Designing a minibinder against an Actinomycetes AAA family ATPase

The binder covers an exposed strand of this ATPase, the neighbouring helices and the target's N-terminal tail. The surface is hydrophobic in the middle, with charged side chains around the rim. The 63-residue starting design lays its first strand alongside the target's strand and rests a helix next to it.

Target sequence: MAIETGAVVVITGVMASGKSTVAEALCARLPRSAHVRGDVFRRMIASGRVDLPPDADTEAAAQLRLRYRISAMVAEEYARAGFTAVVQDVILGDHLDGYVRSIGRPVYVVVLDPDDDAVAAREAGRG

Starting binder: MKVKIAAYDQDNNLWFRAWQDGDTVYILSIARDDSEEVRRHQELMEFVARIEFPGIPIKIIRE

Computed backbone of the complex, before any changes:
Amino acid sequence: MAIETGAVVVITGVMASGKSTVAEALCARLPRSAHVRGDVFRRMIASGRVDLPPDADTEAAAQLRLRYRISAMVAEEYARAGFTAVVQDVILGDHLDGYVRSIGRPVYVVVLDPDDDAVAAREAGRG
Amino acid sequence: MKVKIAAYDQDNNLWFRAWQDGDTVYILSIARDDSEEVRRHQELMEFVARIEFPGIPIKIIRE
């Protein structure tokens, strides 16, 4: 596997898309890897965690953005330390764009079970 | 055909997409160059496809 140390690989996709299987296999294949599971940061909220859908609740949306920000910071720190940081989380749509842009390291993005409209829109825009 | 895997660069440009059609998995490369970054991403894409489509032959095609 030629992915360089000091890079971030984002494995994202909808629930049940196989992210954990892919992320675990990739980490095992790489010589220096850190598996950054975004759900860990959600579960670190011991009190006041809101499990409602983000589009239905303002605090749920804020906690989702917090999770992504912390995940990106952790991934960047491992990359800076000379690991390949493999991020596993559900990061979709505009959240994915913002996530990737917040990382100051080389980033590789893989989306499992992508939304058909998103794929078509991005292909149309590549001209 | 339902795209199963998509791969993007850090500027959110689509470089690869993969799907199964019949007994073959296709990886379409639409990257604009043959840089080391593109080659690394293609190897990653191939690796992911082997995990997602175990035991199914993979064919890489270019636009």

All structures and binding outcomes here come from computation, and none has been measured. Each round alters the reference, meaning the best design so far, and changes always name binder residues.

Round 1. R32F+E52D. Binder R32 sits in a loop near the like-charged target R126, and helix residue E52 lies against target V22 and L112. Predicted affinity is about the same, so the starting design remains the reference. F32 finds no lasting partner, and the shorter D52 only grazes its neighbours. Relief of repulsion may offset lost packing, or both may matter little.

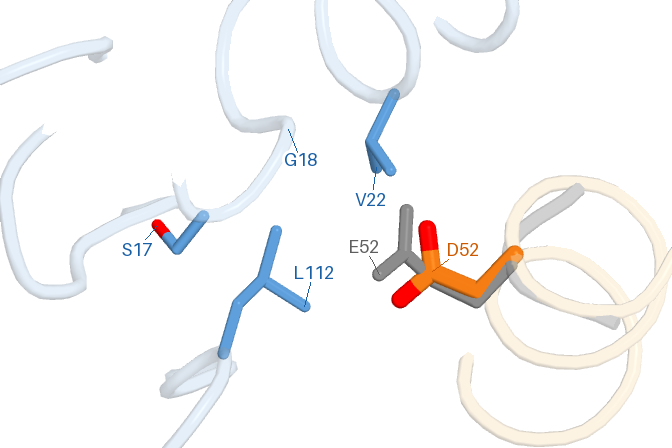
E52D near target S17, G18, V22 and L112, with the old side chain gray, the new one orange and target residues blue. Here and below, any dashes link polar atoms that lie close in one sampled model; only those that persist from model to model count as bonds in the text.

Round 2. R40K+L44P. In the binder helix, R40 contacts target A2 and Y108 and forms a salt bridge with E4, while L44 nestles among target I3, V9, L26 and V110. The modelled interface deteriorates, and the pair is dropped. The binder shifts, leaving K40 without the salt bridge and P44 against target L26, R29 and L30. Proline probably distorts the helix as well as removing a hydrophobic anchor.

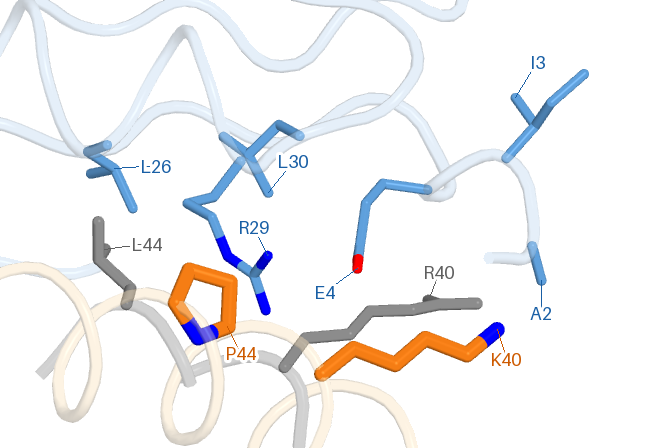
L44P and R40K near target A2, I3, E4, L26, R29 and L30, with the old binder overlaid on the new pose.

Round 3. Q10N+E52Y. Binder loop residue Q10 touches target V107, and E52 meets target V22 and L112. No real difference is predicted, and neither change is kept. N10 adds a hydrogen bond to the V107 backbone, while Y52 retains L112 but loses V22. Position 52 seems to accept quite different sizes.

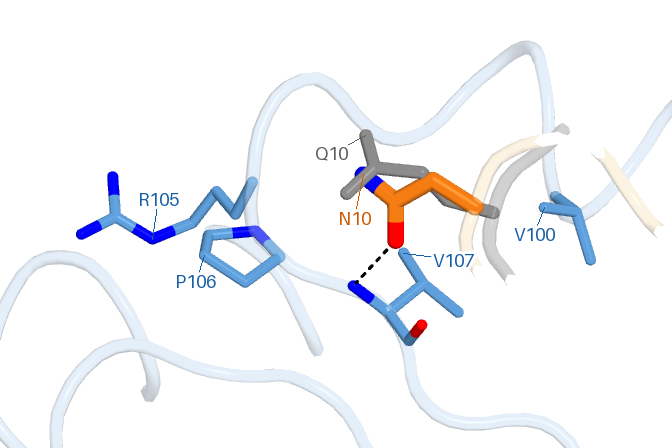
Q10N with target V100, R105, P106 and V107.

Round 4. A7L+Q10K. A7, on the binder's first strand, hardly reaches target V109, and Q10 rests on target V107. Predicted affinity is higher, and this design becomes the reference. L7 reaches target V110. K10 lies across target V100 and V107 and hydrogen-bonds to the backbones of I103 and V107. Added hydrophobic contact and longer strand pairing could both contribute, despite a few contacts lost elsewhere.

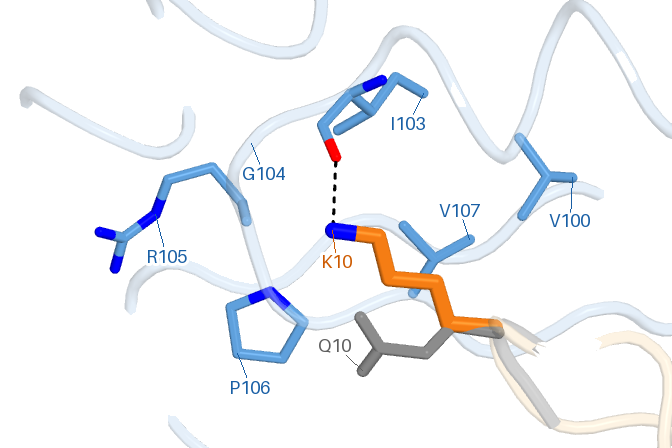
Q10K beside target V100, I103 and V107.

Round 5. L7E+L14A+F47Y. Binder L7 covers target V110, loop residue L14 touches target E123, and helix residue F47 sits among target M1, A25, L26 and R29. Together the changes are expected to hurt, so the reference stands. Y47 keeps those contacts and adds a hydrogen bond to the A25 backbone, but E7 and A14 make only faint contact. Trading away the leucines is the likelier cost, especially with a charge placed near V110.

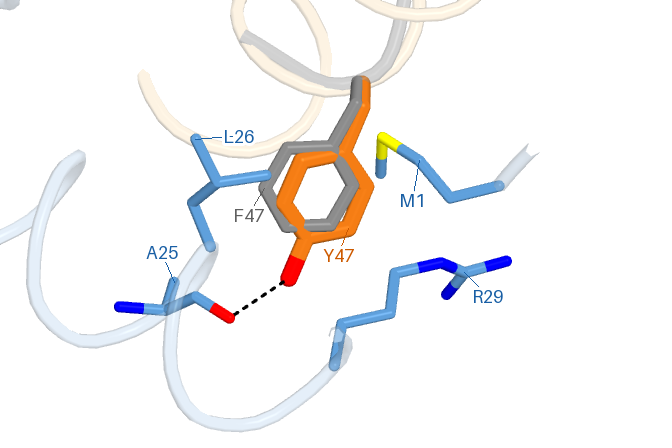
F47Y among target M1, A25, L26 and R29.

Round 6. K10N+N12S+I30N. In the binder's loops, K10 engages target V100, I103 and V107, N12 brushes target D97 and R122, and I30 leans on target R126. The modelled interface holds level, and nothing is carried forward. N10 hydrogen-bonds to the backbones of target R105 and V107, S12 bonds to D97, and N30 largely lets go of R126. New polar contacts may balance the lost ones.

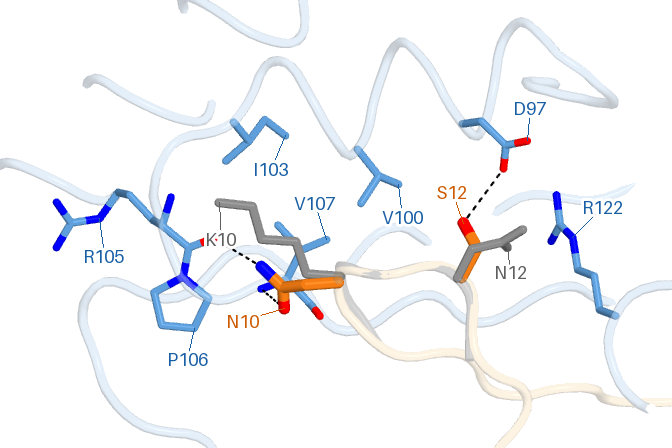
K10N and N12S near target D97, V100, R105, V107 and R122.

Round 7. D9N+N12V+R17W. Binder D9 skims target V107 and V109, N12 skims target D97 and R122, and R17, on the second strand, forms a salt bridge with target E123. Predicted affinity stays about level, and the reference stays too. N9 remains marginal, V12 has no stable contact, and W17 settles against R122. The E123 bridge appears replaceable, perhaps helped by a new one between binder K10 and target D97.

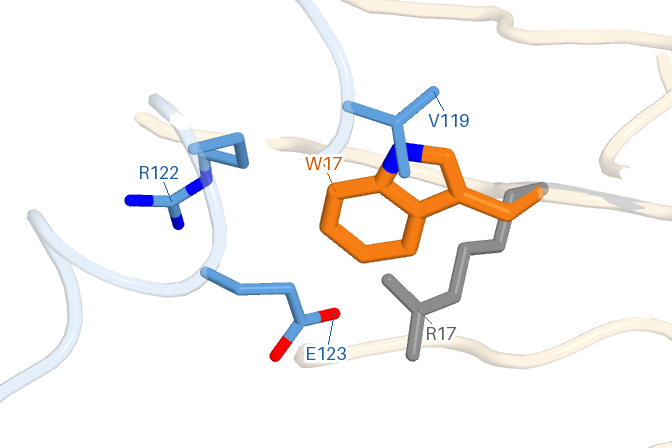
R17W with target V119, R122 and E123.

Round 8. D9K+R40V. Binder D9 has only glancing contacts, whereas R40 bonds to the target's A2 backbone, pairs with E4 and touches Y108. Predicted affinity is lower, and the pair is discarded. V40 lies against target A2, I3 and Y108 but cannot make arginine's polar bonds. K9 takes over the salt bridge to E4, which apparently does not compensate.

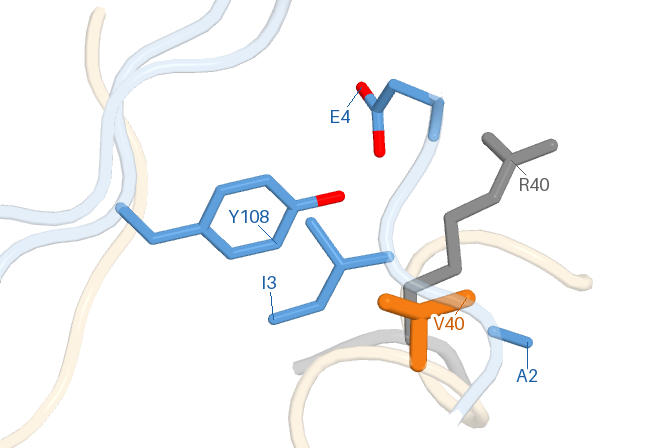
R40V beside target A2, I3, E4 and Y108.

Round 9. A6S+L7R+I51R. Binder A6 pairs with the backbone of target V111, L7 covers target V110, and helix residue I51 contacts target T21, V22 and A25. The modelled interface deteriorates sharply, so none is adopted. S6 preserves the pairing, R7 turns toward target Y108 and V109, and R51 keeps only A25 while approaching the positive target R29. Charges at these hydrophobic sites probably account for much of the loss.

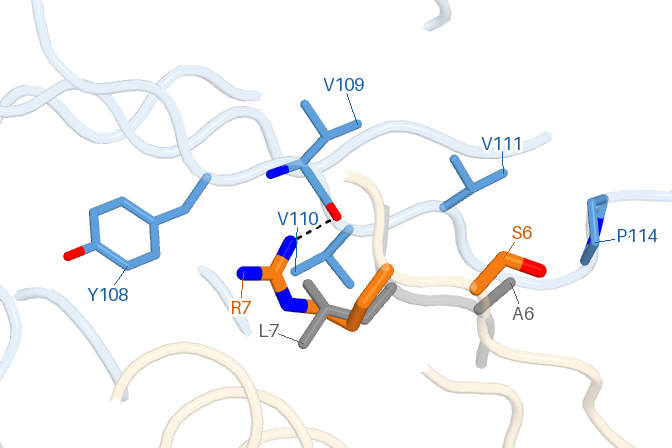
A6S and L7R along target Y108, V109, V110, V111 and P114.

Round 10. L7F+R40F. Binder L7 meets target V110, and R40 holds target A2, E4 and Y108. This pair is expected to hurt badly and is set aside. F7 touches Y108 and V110, while F40 rests on target I3 and E4 without arginine's salt bridge or hydrogen bond. Binder K10 also loses target V100 and I103. The missing polar bonds are a plausible cause, though the rings may also crowd the site.

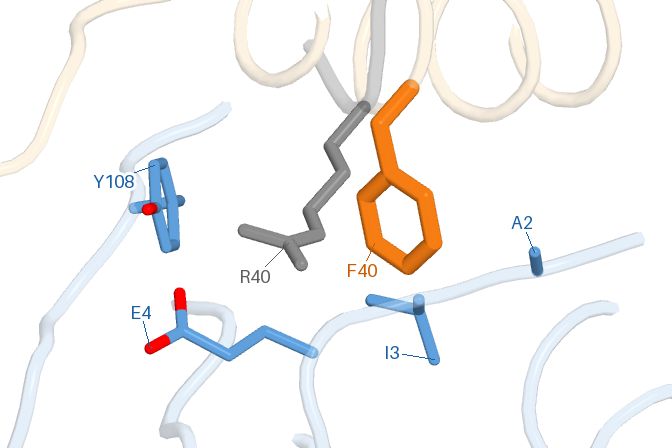
R40F near target A2, I3, E4 and Y108.

Round 11. H41L+E43I+E52N. Along the binder helix, H41 touches target Y108, E43 hydrogen-bonds to the target's A2 backbone, and E52 meets target V22 and L112. Predicted affinity falls, leaving the reference in place. L41 retains Y108, but I43 loses the hydrogen bond and N52 makes little contact. Binder L44 also slips off target Y108 and V110. Since shortening position 52 was tolerated earlier, the other changes are more suspect.

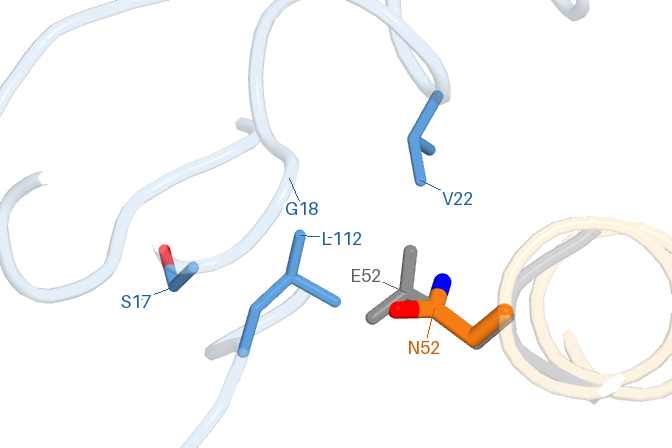
E52N near target S17, G18, V22 and L112.

Round 12. K2R+F47G+E52K. Binder K2 forms a salt bridge with target D116, F47 contacts target M1, A25, L26 and R29, and E52 touches target V22 and L112. The modelled interface is about as good as before, and the reference is retained. R2 keeps the bridge, K52 bonds to the target's S17 backbone, and G47 gives up nearly all contact. Binder L44 and I51 gain target V9 and L26 respectively, which may partly cover for the missing ring.

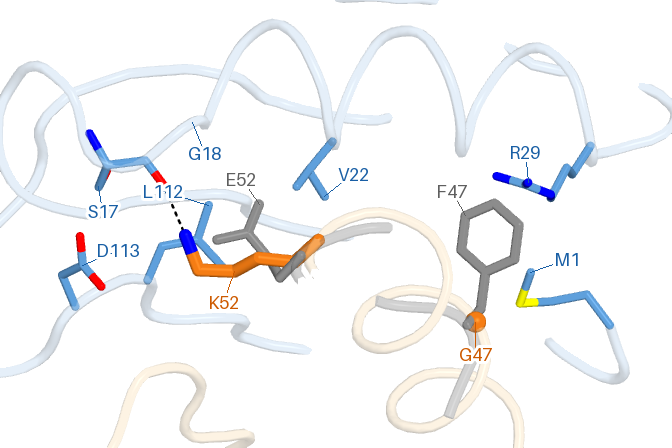
E52K and F47G with target M1, S17, V22, R29 and L112.

Round 13. K10Y+R40M+L44A. Binder K10 engages target V100, I103 and V107, R40 holds target A2, E4 and Y108, and L44 contacts target I3, L26, Y108 and V110. Predicted affinity is much lower, and the set is dropped. Y10 keeps V100 and V107, but M40 retains only A2, and A44 no longer reaches L26 or V110. Weakening neighbouring anchors on the helix probably explains most of this.

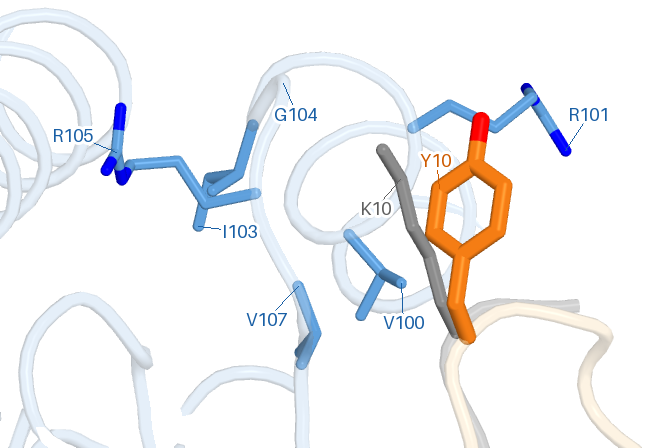
K10Y beside target V100, I103 and V107.

Round 14. Y8L+N12D+E63D. Binder Y8 pairs with the target's V109 backbone, touches V111 and hydrogen-bonds to R122. N12 brushes target D97 and R122, and terminal E63 bridges to target R126 near the like-charged E123. The modelled interface improves, making this the new reference. L8 keeps the pairing and fits against V109, V111 and R122. D12 gains a salt bridge and a backbone hydrogen bond with R122, despite nearby D97, while D63 loses its bridge. A better grip around R122 likely drives the gain, although no change is tested alone.

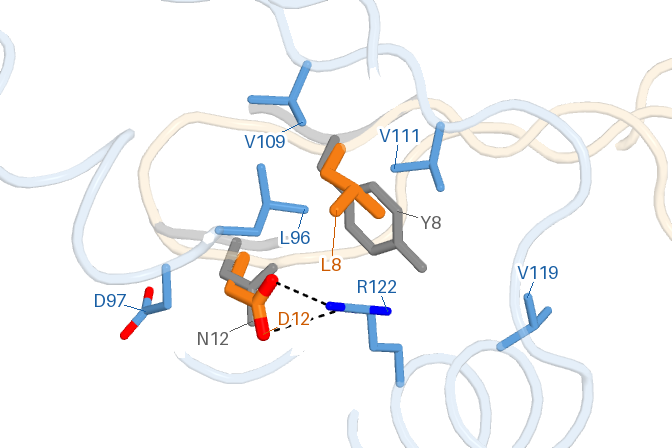
Y8L and N12D with target D97, V109, V111 and R122.

Round 15. D9K+E43D+I51V. Binder D9 grazes target V109, E43 touches target M1 and bonds to the A2 backbone, and I51 contacts target T21, V22 and A25. The combination is expected to hurt and is not kept. D43 and V51 keep the same partners, and K9 has none. Binder L14 and I30 lose target E123, but the contacts do not clearly explain the decline.

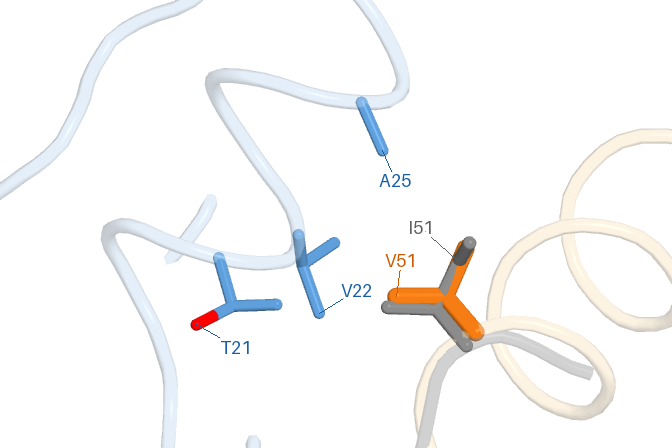
I51V against target T21, V22 and A25.

Round 16. I51V+E52D. These adjacent helix residues cover target T21, V22, A25 and L112 between them. Predicted affinity is essentially unchanged, and so is the reference. V51 preserves isoleucine's contacts, while D52 loosens its hold. Valine seems sufficient here, which points to D9K or E43D as the cost in round 15.

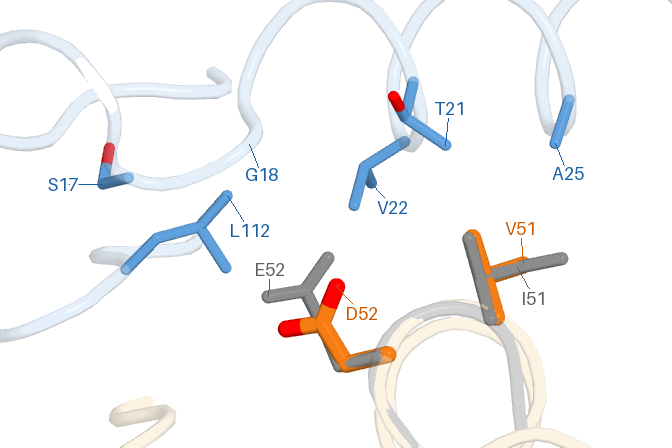
I51V and E52D near target T21, V22, A25 and L112.

Round 17. K4E+A6V+K10Q. Binder K4 bonds to the target's S17 backbone and to D113, through both backbone pairing and a salt bridge. A6 meets target V111 and P114, and K10 now only skims target V100, R101 and V107. The modelled interface deteriorates, so the reference stands. E4 of the binder retains just the pairing, V6 adds contact with V111, and Q10 bonds to the V107 backbone. Reversing the charge beside D113 is a likely cost, though the larger V6 may also displace binder L8 from V111.

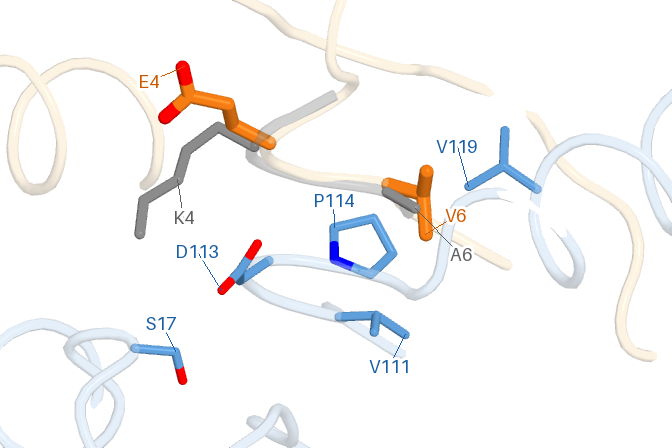
A6V and K4E with target S17, V111, D113 and P114.

Round 18. K10V+L44Y+E52I. Binder K10 lies loosely by target V100, R101 and V107, L44 sits among target I3, L26, Y108 and V110, and E52 meets target V22 and L112. Predicted affinity drops steeply, and the set is discarded. V10 touches target R105, I52 touches V22 and V110, and Y44 points toward target E4, A7, T84 and Y108. The binder moves and its strand pairs in a different register, suggesting that tyrosine does not fit leucine's pocket.

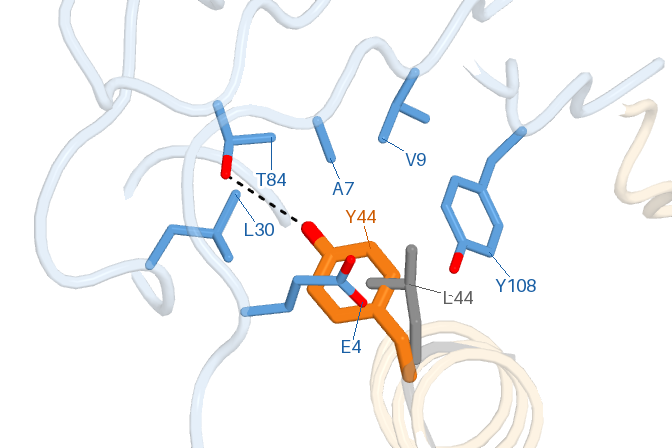
L44Y near target E4, A7, V9, T84 and Y108, with the old binder overlaid on the new pose.

Round 19. L8Y+D9K. Binder L8 contacts target V109, V111 and R122, and D9 grazes V109. These changes are expected to hurt greatly, and the reference is kept. Y8 has the same partners as leucine and K9 has none, but binder D12 loses its bonds to R122. The ring may obstruct that pairing, although D9K, present in the losses of rounds 8 and 15 too, could share responsibility.

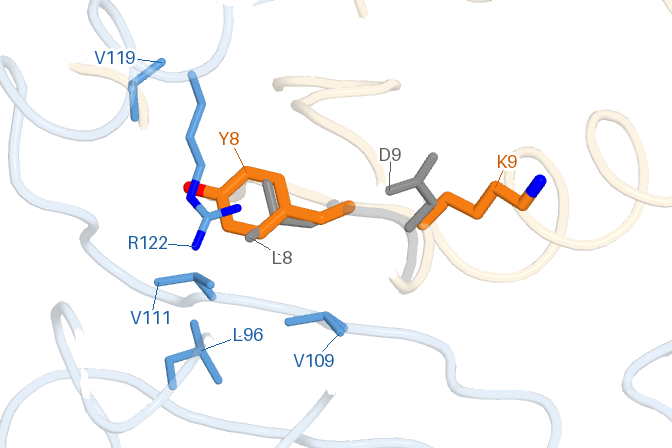
L8Y and D9K near target L96, V109, V111, V119 and R122.

The best design is the reference from round 14, which carries A7L+Y8L+Q10K+N12D+E63D and has higher predicted affinity than the start. Its interface is confidently modelled, although binder L7 and K10 no longer hold the firm contacts seen in round 4.

Final binder: MKVKIALLDKDDNLWFRAWQDGDTVYILSIARDDSEEVRRHQELMEFVARIEFPGIPIKIIRD

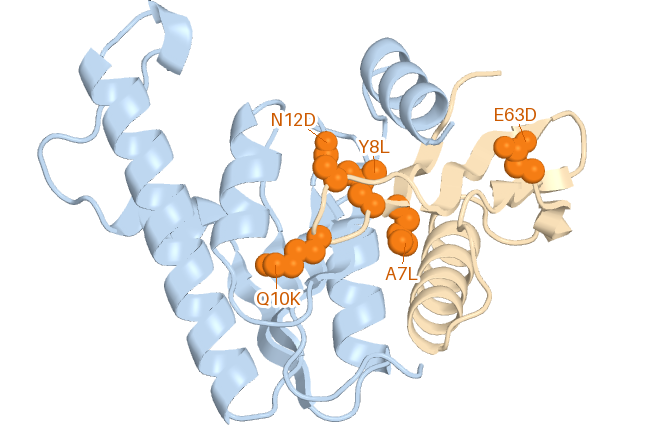
The final complex, with the target pale blue, the binder pale orange and side chains that differ from the start as orange spheres.

Most changes came in groups, so preferences at single positions are inferences. The predictions favor a binder strand whose positions 4, 6 and 8 pair with the backbones of target D113, V111 and V109. They favor positive side chains at 2 and 4 facing target D116 and D113, alanine at 6, leucines at 7 and 8, and aspartate at 12 facing target R122. Lysine or asparagine suits position 10.

On the binder helix, they favor arginine at 40 for target E4, glutamate at 43 for the A2 backbone, leucine at 44 in the pocket by L26 and V110, and isoleucine or valine at 51 against V22 and A25. Positions 47 and 52 appear more forgiving. The predictions argue against replacing R40 or L44, a charged or aromatic residue at 7, an acid at 4, lysine at 9, arginine at 51, and tyrosine at 8 alongside D12.